Designing a Minibinder for a Fungal Peptidase C15

A site built mostly from loops offers a binder few regular surfaces to lie against. On this target, a pyroglutamyl peptidase I-like protein (peptidase C15) from sordariomyceta, the loops mix aromatic rings, prolines and exposed backbone with charges of both signs. The problem was to cover the nonpolar patches while finding partners for the polar groups between them.

Target sequence: MGSVGTGTRNNVSGGEEEEETINVLITGFAPFRTNFPINPSWEIAKSLPEYLPPPPTPFKGIPGHVPPPSTTTAIPPNPTTTTTTPNPIPLPKVRLLVHPTPIHVGYRAVRDLVPSLWHLDSPPSPSSPKIDLAIHIGMAGPRGYYAIERRAHKQPYTMGDVDNNLLSDLDADLARHNIPHPWEDLPEEILSDLDMEDVLRRWRDHSPPYSDLRISEDAGHYLCDFIYYSSLAHLMKNQGGEGGGRKKKVVFLHVPCESGPAWVRVGREVCLGLVRGMVESEVVREGKLKREEEVGGL

Starting binder, 73 residues: MTKKEKLKLAYKTFVKGMKEGEGAYFKVNNILSQVFESEEEKEKFIDKYLGANDPSLFDLNEEQIDEMIDKVL

Co-folded model of the target and the binder:
């Protein structure tokens, strides 16, 4: 009689870990001009680890000591010198699915890419896992703050893309071939389904304390706004089943134009803080909804 | 330096930083703080003229820069 008792709880750890793994899609843009060699949004995205790491260890030292912010140099502070938040709620395993190439700054390229990012036409698989959350990262001008965009805009898009192509020409081609516009009958603005104020609070708790983190209402009516609307629109059109009205779990993260290695390291920590804030916010909200369903059944 | 000269310097500093792949926040911010008394005015200028969603703004010649800055002042 051979031993059949392995003594392990494989079904507990294996099955529960698979159900608890949260997949976060992350994208960054290519340079938007050939003579501008770097886009910090891509440099940040490609620097991200495969899995969300544990929160950084707090600064050790004299009790009550807080490292100075970036008062001494033009180079951003080393993120490892910042204080961290207390341990919040326990999180499931979080996998960061960085799209493997920088996104071309073009209307056609973005319109063609977005449906494939989400894999909504096929069942999840190990090579095409379900996407639970997404962050599109894009560059802002020379400012010192990071922003998450509350909403995306359907129009107007009047500027030519990196290839000098106009959206109006792309859309005229659809009309000429009698192809319905992919955004037909959609709202002028589409909002993320995330609780942006709760995400902001948690984002601040999980990011370097010297970081200036904000909610923005205007993603700029260019390719940053365009990809954000494209993802939100795609999810809106393809809602179905239970929870369909809350499938738009996407944010757009605008980052400063600073692109040196020290700034990319700060952006990495800010982006990881955002992932943690988004996941925490959703875990808390989903747990609350489950409890309300149990009570409401009375 | 005049306000106009400072704003032109801020623009040129921004474009140079972008072309070198280093960005320009600290240098541009230092210059603009000499022109604008409030952070709101400074951020508004940055968003309108330096964070523009118009790639042609990076190819302005000297006369075009003057014209842009004259609209600010």
């Amino acid at each position: 009689m051979g031993s059949v008792g392995t003594g392990t709880r494989n079904n507990v750890s294996g099955g529960e870990e698979e159900e608890e793994t949260i997949n976060v899609l992350i994208t960054g843009f290519a340079p938007f001009r050939t003579n501008f060699p770097i886009n910090p949004s891509w440099e940040i995205a490609k620097s991200l680890p495969e899995y969300l790491p544990p929160p950084p260890t707090p600064f050790k030292g004299i009790p009550g000591h807080v490292p100075p912010p970036s008062t001494t140099t033009a180079i951003p502070p080393n993120p490892t010198t910042t204080t961290t938040t207390p341990n919040p709620i326990p999180l499931p395993k979080v996998r960061l699915l960085v799209h493997p190439t920088p996104i071309h700054v073009g209307y056609r390229a973005v319109r063609d890419l977005v449906p494939s990012l989400w894999h909504l036409d096929s069942p999840p698989s190990p090579s095409s896992p379900k996407i639970d959350l997404a962050i599109h990262i894009g560059m802002a001008g020379p400012r010192g703050y990071y922003a998450i965009e509350r909403r995306a805009h359907k129009q107007p898009y009047t500027m030519g893309d990196v290839d000098n192509n106009l959206l109006s020409d792309l859309d005229a081609d659809l009309a000429r071939h009698n192809i319905p516009h992919p955004w037909e009958d959609l709202p002028e603005e589409i909002l993320s389904d995330l609780d942006m104020e709760d995400v902001l609070r948690r984002w601040r708790d999980h990011s370097p304390p010297y970081s200036d983190l904000r909610i923005s209402e205007d993603a700029g009516h260019y390719l940053c706004d365009f990809i954000y609307y494209s993802s939100l629109a795609h999810l809106m059109k393809n809602q179905g089943g239970e929870g369909g009205g809350r499938k738009k779990k996407v944010v757009f993260l605008h980052v400063p134009c600073e692109s040196g290695p020290a700034w990319v390291r700060v952006g990495r920590e800010v982006c990881l803080g955002l992932v943690r804030g988004m996941v925490e916010s959703e875990v808390v909200r989903e747990g609350k909804l489950k409890r309300e369903e149990e009570v409401g059944g009375l | 330096m005049t306000k106009k000269e400072k704003l032109k310097l801020a623009y040129k500093t921004f474009v140079k930083g972008m072309k070198e792949g280093e960005g320009a926040y600290f240098k541009v911010n230092n210059i603009l703080s000499q022109v604008f008394e409030s952070e709101e005015e400074k951020e508004k200028f940055i968003d309108k003229y330096l964070g523009a969603n118009d790639p042609s703004l990076f190819d302005l010649n000297e006369e075009q820069i003057d014209e842009m800055i004259d609209k600010v002042l």

All structures and effects on binding described here were computational judgments drawn from predicted complexes, not measurements.

In the starting model, binder Phe14, Tyr25, Ile46 and Leu50 surrounded target Pro142, while binder Met18 and Phe58 lay against target Phe36. Binder Glu43, Asp47 and Asp59 formed salt bridges with target Arg214, Arg143 and Arg33, respectively. Each variant was built on and compared with the best design so far, called the reference.

1. Lys19→Glu, in the binder's first helix, was predicted to improve binding. Both side chains rested against target Phe36, so the charge reversed while the contact stayed. Elsewhere, binder Ala52 gained contact with target Met139, and binder Asn53 left target Tyr222. A negative charge may suit the target loop carrying Arg33, although no new salt bridge appeared. This variant became the reference.

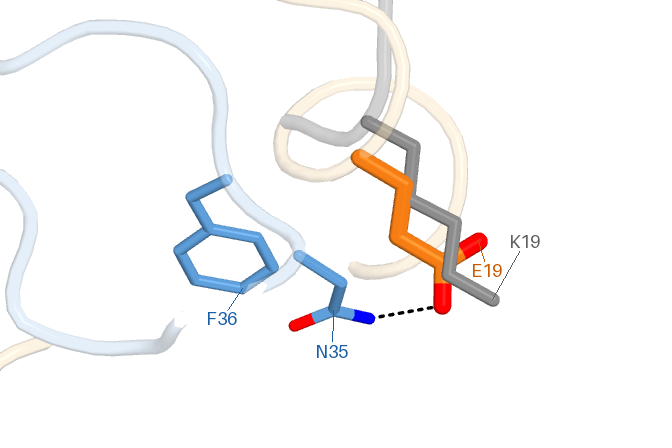
Lys19→Glu beside target Asn35 and Phe36, with the old side chain gray, the new one orange and target residues blue. In every panel, a dashed line is a polar contact in that particular model; the text counts only contacts that most of the models share.

2. With Tyr25→Phe, Val28→Pro and Phe58→Lys together, computed binding went down sharply, and the binder could not be placed reliably. In the reference, binder Tyr25 had touched target Pro142, Arg143, Gly144, Glu258 and Trp263, and binder Phe58 had covered target Phe32, Arg33 and Phe36. Proline could have disrupted the second helix, and lysine is a poor substitute on an aromatic patch, but no single mutation could be blamed.

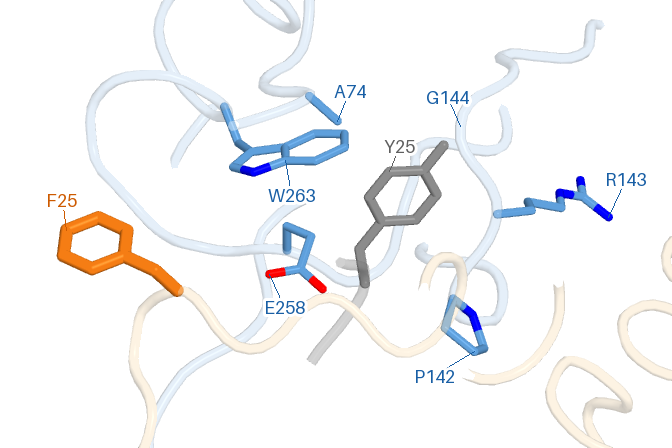
Tyr25→Phe, laid onto the reference pose, near target Pro142, Arg143, Glu258 and Trp263.

3. The combination of Glu20→Asp, Phe26→Ser and Ala52→Gly left computed binding essentially unchanged. Binder residue 20 only grazed target Pro37 in either form. Residue 26 exchanged packing on target Trp263 for a backbone hydrogen bond to target Glu258, and residue 52 lost most of its packing. New contacts, including a backbone hydrogen bond between binder Gly51 and target Gly141, may have compensated. The reference was kept.

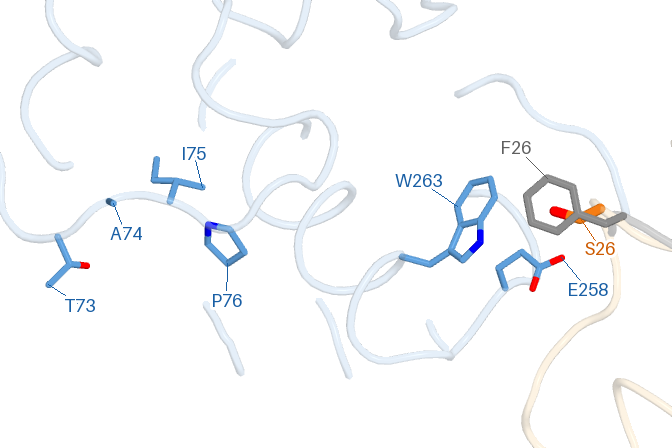
Phe26→Ser near target Glu258 and Trp263.

4. Ala52→Leu alone was neither favored nor disfavored by the calculation. The larger side chain, on a binder loop, kept alanine's contacts with target Phe32, Met139 and Ala140 and also reached Gly141, while binder Tyr25 lost contact with target Trp263. There was evidently room for leucine, but no net benefit, and it was not adopted.

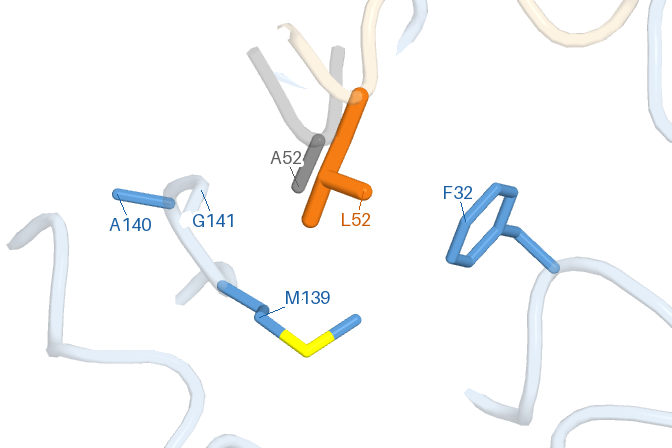
Ala52→Leu among target Phe32, Met139, Ala140 and Gly141.

5. Phe26→Glu, Ala52→Leu and Gln64→Glu together were predicted to strengthen binding. Binder Glu26, in the second helix, still lay against target Trp263 but now hydrogen-bonded to it as well. It also touched target Ser70 and made a backbone hydrogen bond to target Glu258, despite the proximity of their like charges. Leu52 packed as in the previous variant, and residue 64 made no lasting contact. Glu26 was a plausible contributor, though it was not tested alone. All three mutations entered the reference.

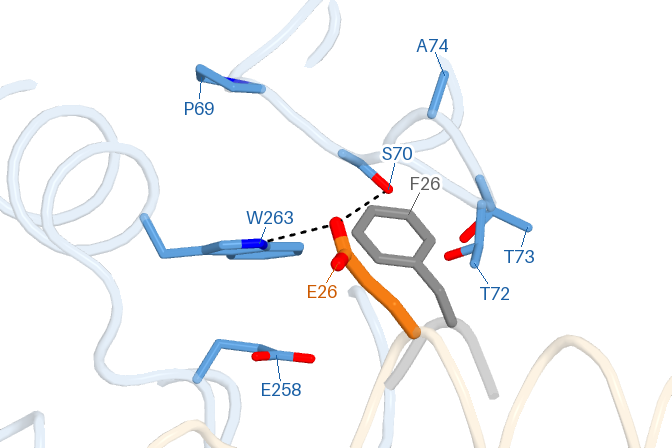
Phe26→Glu near target Ser70, Glu258 and Trp263.

6. Pro55→Phe made no appreciable difference to computed binding. At the start of the binder's fourth helix, phenylalanine preserved proline's contacts with target Met159 and Tyr222 and its backbone hydrogen bond to target Arg33, and added target Phe32. Losses elsewhere, including a hydrogen bond from binder Glu19 to target Asn35, may have offset the gain. Proline stayed.

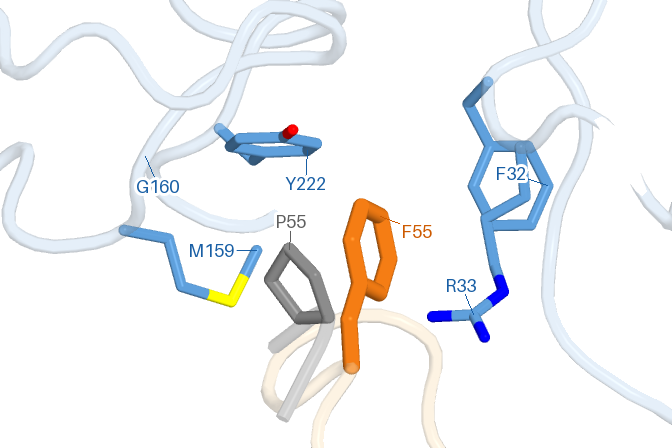
Pro55→Phe beside target Phe32, Arg33, Met159 and Tyr222.

7. Glu43→Gly was predicted to weaken binding. From the binder's third helix, the glutamate had paired with target Arg214 and packed against target Tyr145; glycine did neither. The lost charge pair was a likely cause, although glycine also tends to destabilize helices. Glu43 was retained.

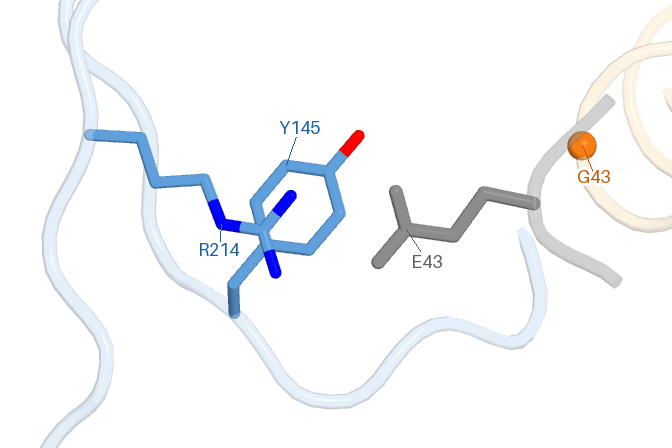
Glu43→Gly opposite target Tyr145 and Arg214.

8. Computed binding went up greatly with Tyr11→Val. Neither residue, in the binder's first helix, made lasting contact with the target, so direct contacts could not explain the result. Binder Gly23 gained a backbone hydrogen bond to target Glu258 and binder Pro55 reached target Phe32, while hydrogen bonds from binder Glu19 and Asn53 disappeared. The smaller side chain may have let the binder's helices settle differently. This variant became the reference.

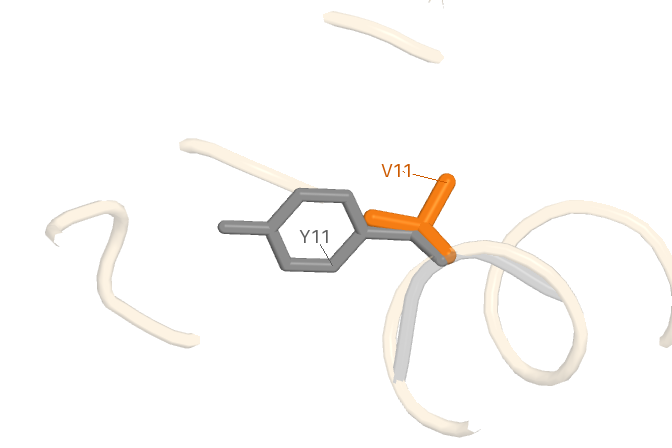
Tyr11→Val, with no target residue close enough to be drawn.

9. The calculation strongly disfavored Met18→Phe, Glu26→Asn and Val28→Tyr in combination. Binder Phe18 touched target Gly141 in place of Met139, and binder Asn26 lost the hydrogen bonds to target Trp263 and Glu258. Binder Tyr28 gained a hydrogen bond to the backbone of target Pro142, but the pose shifted, and binder Tyr25 lost contact with target Pro142 and Trp263. Two added rings may have crowded the interface, though the three effects could not be separated. None was kept.

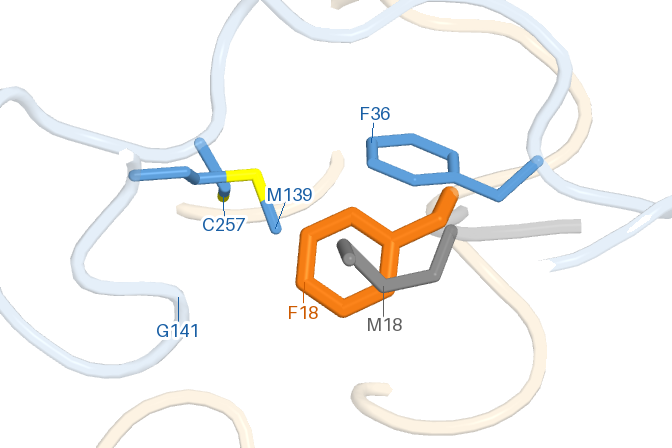
Met18→Phe among target Phe36, Met139, Gly141 and Cys257.

10. Glu19→Asn was predicted to impair binding. The shorter, neutral side chain gave up packing on target Phe36 for a hydrogen bond to target Asn35. The binder's Gly23 and Ala24 also lost their backbone hydrogen bonds to target Glu258. The new bond apparently did not repay these losses, and the reference stood.

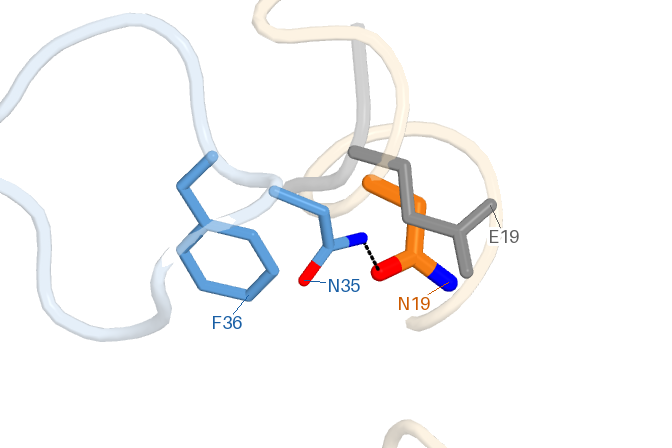
Glu19→Asn beside target Asn35 and Phe36.

11. With Glu19→Leu, computed binding went down. Leucine packed against both target Asn35 and Phe36, yet the same two backbone bonds to target Glu258 were lost, as was contact between binder Phe58 and target Phe32. Glutamate had now outperformed lysine, asparagine and leucine, suggesting that its charge mattered more than packing alone. It remained in place.

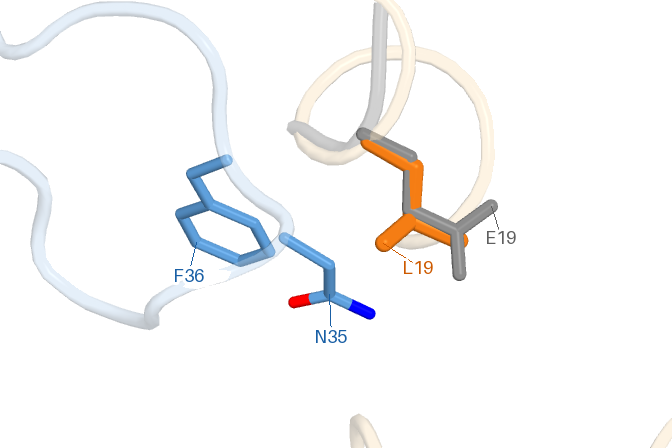
Glu19→Leu beside target Asn35 and Phe36.

12. Asp54→Thr was disfavored by the calculation. Both residues, in the loop before the binder's fourth helix, only brushed target Met159. Binder Gly23 and Ala24 again lost their bonds to target Glu258, although Ala24 found the backbone of target Cys257. Aspartate often caps the start of a helix and may have shaped this loop, but threonine can cap too, so the cause was unclear. Asp54 was kept.

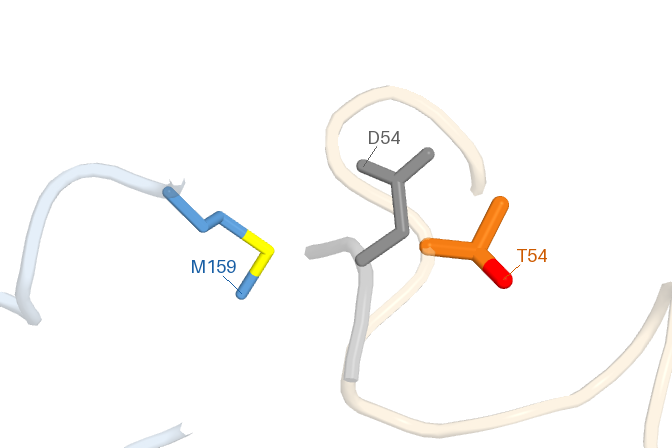
Asp54→Thr near target Met159.

13. For Glu20→Met, the prediction was weaker binding. This position in the binder's first helix made only marginal contact with target Pro37 before and after, which did not explain the decline. Once more, binder Gly23 and Ala24 lost their bonds to target Glu258, suggesting that this loop was sensitive to indirect changes. The mutation was dropped.

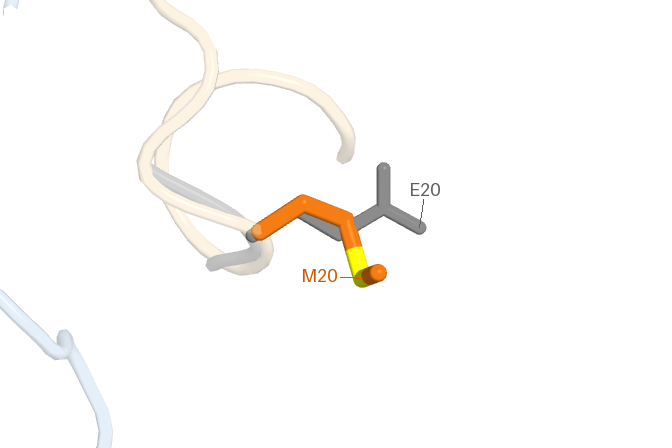
Glu20→Met, with no target residue close enough to be drawn.

14. Met18→Trp was predicted to impair binding severely. Tryptophan touched the same target residues as methionine: Phe36, Met139 and Cys257. However, binder Glu26 lost its hydrogen bond to target Trp263, and binder Pro55 lost its backbone bond to target Arg33. A bulky, rigid ring probably fitted poorly where a flexible chain had sat, a reading consistent with the Phe18 variant. Methionine was retained.

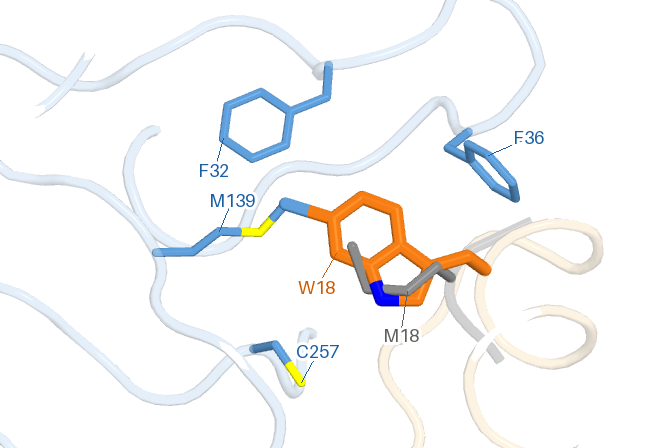
Met18→Trp among target Phe32, Phe36, Met139 and Cys257.

The best design was therefore variant 8, carrying Tyr11→Val, Lys19→Glu, Phe26→Glu, Ala52→Leu and Gln64→Glu. Its interface was modelled with confidence, and its predicted binding was far better than that of the starting design.

Final binder: MTKKEKLKLAVKTFVKGMEEGEGAYEKVNNILSQVFESEEEKEKFIDKYLGLNDPSLFDLNEEEIDEMIDKVL

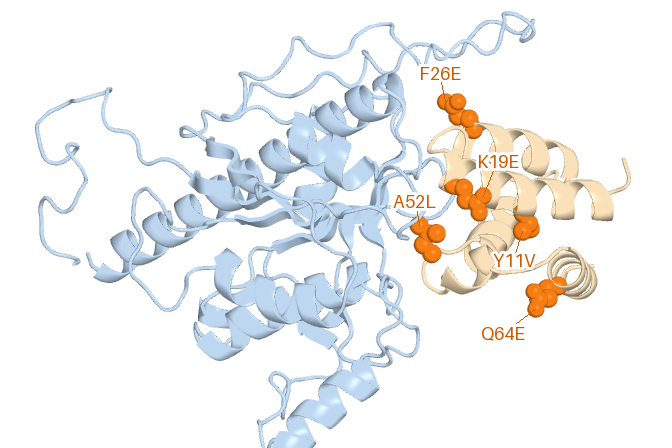
The final complex, with the target pale blue, the binder pale orange and the side chains that differ from the start as orange spheres.

For this target, the predictions favored a nonpolar center with polar anchors around it. Binder Phe14, Tyr25, Val28, Ile46 and Leu50 enclosed target Pro142, while flexible Met18 and aromatic Phe58 covered the region around target Phe36. Acidic binder residues at 43, 47 and 59 met the target's arginines, though only the first was tested. Binder backbone at 23–26 held target Glu258, and Glu26 hydrogen-bonded to target Trp263.

The calculations also preferred glutamate at binder positions 19 and 20, aspartate at 54, and valine over tyrosine at 11, away from the target. Larger side chains at 52 and 55 were tolerated but brought no gain alone. The changes to avoid, on these predictions, were bulky rings at 18, removal of the acid at 43, the combination of Phe25, Pro28 and Lys58, and mutations that loosened the backbone's hold on target Glu258.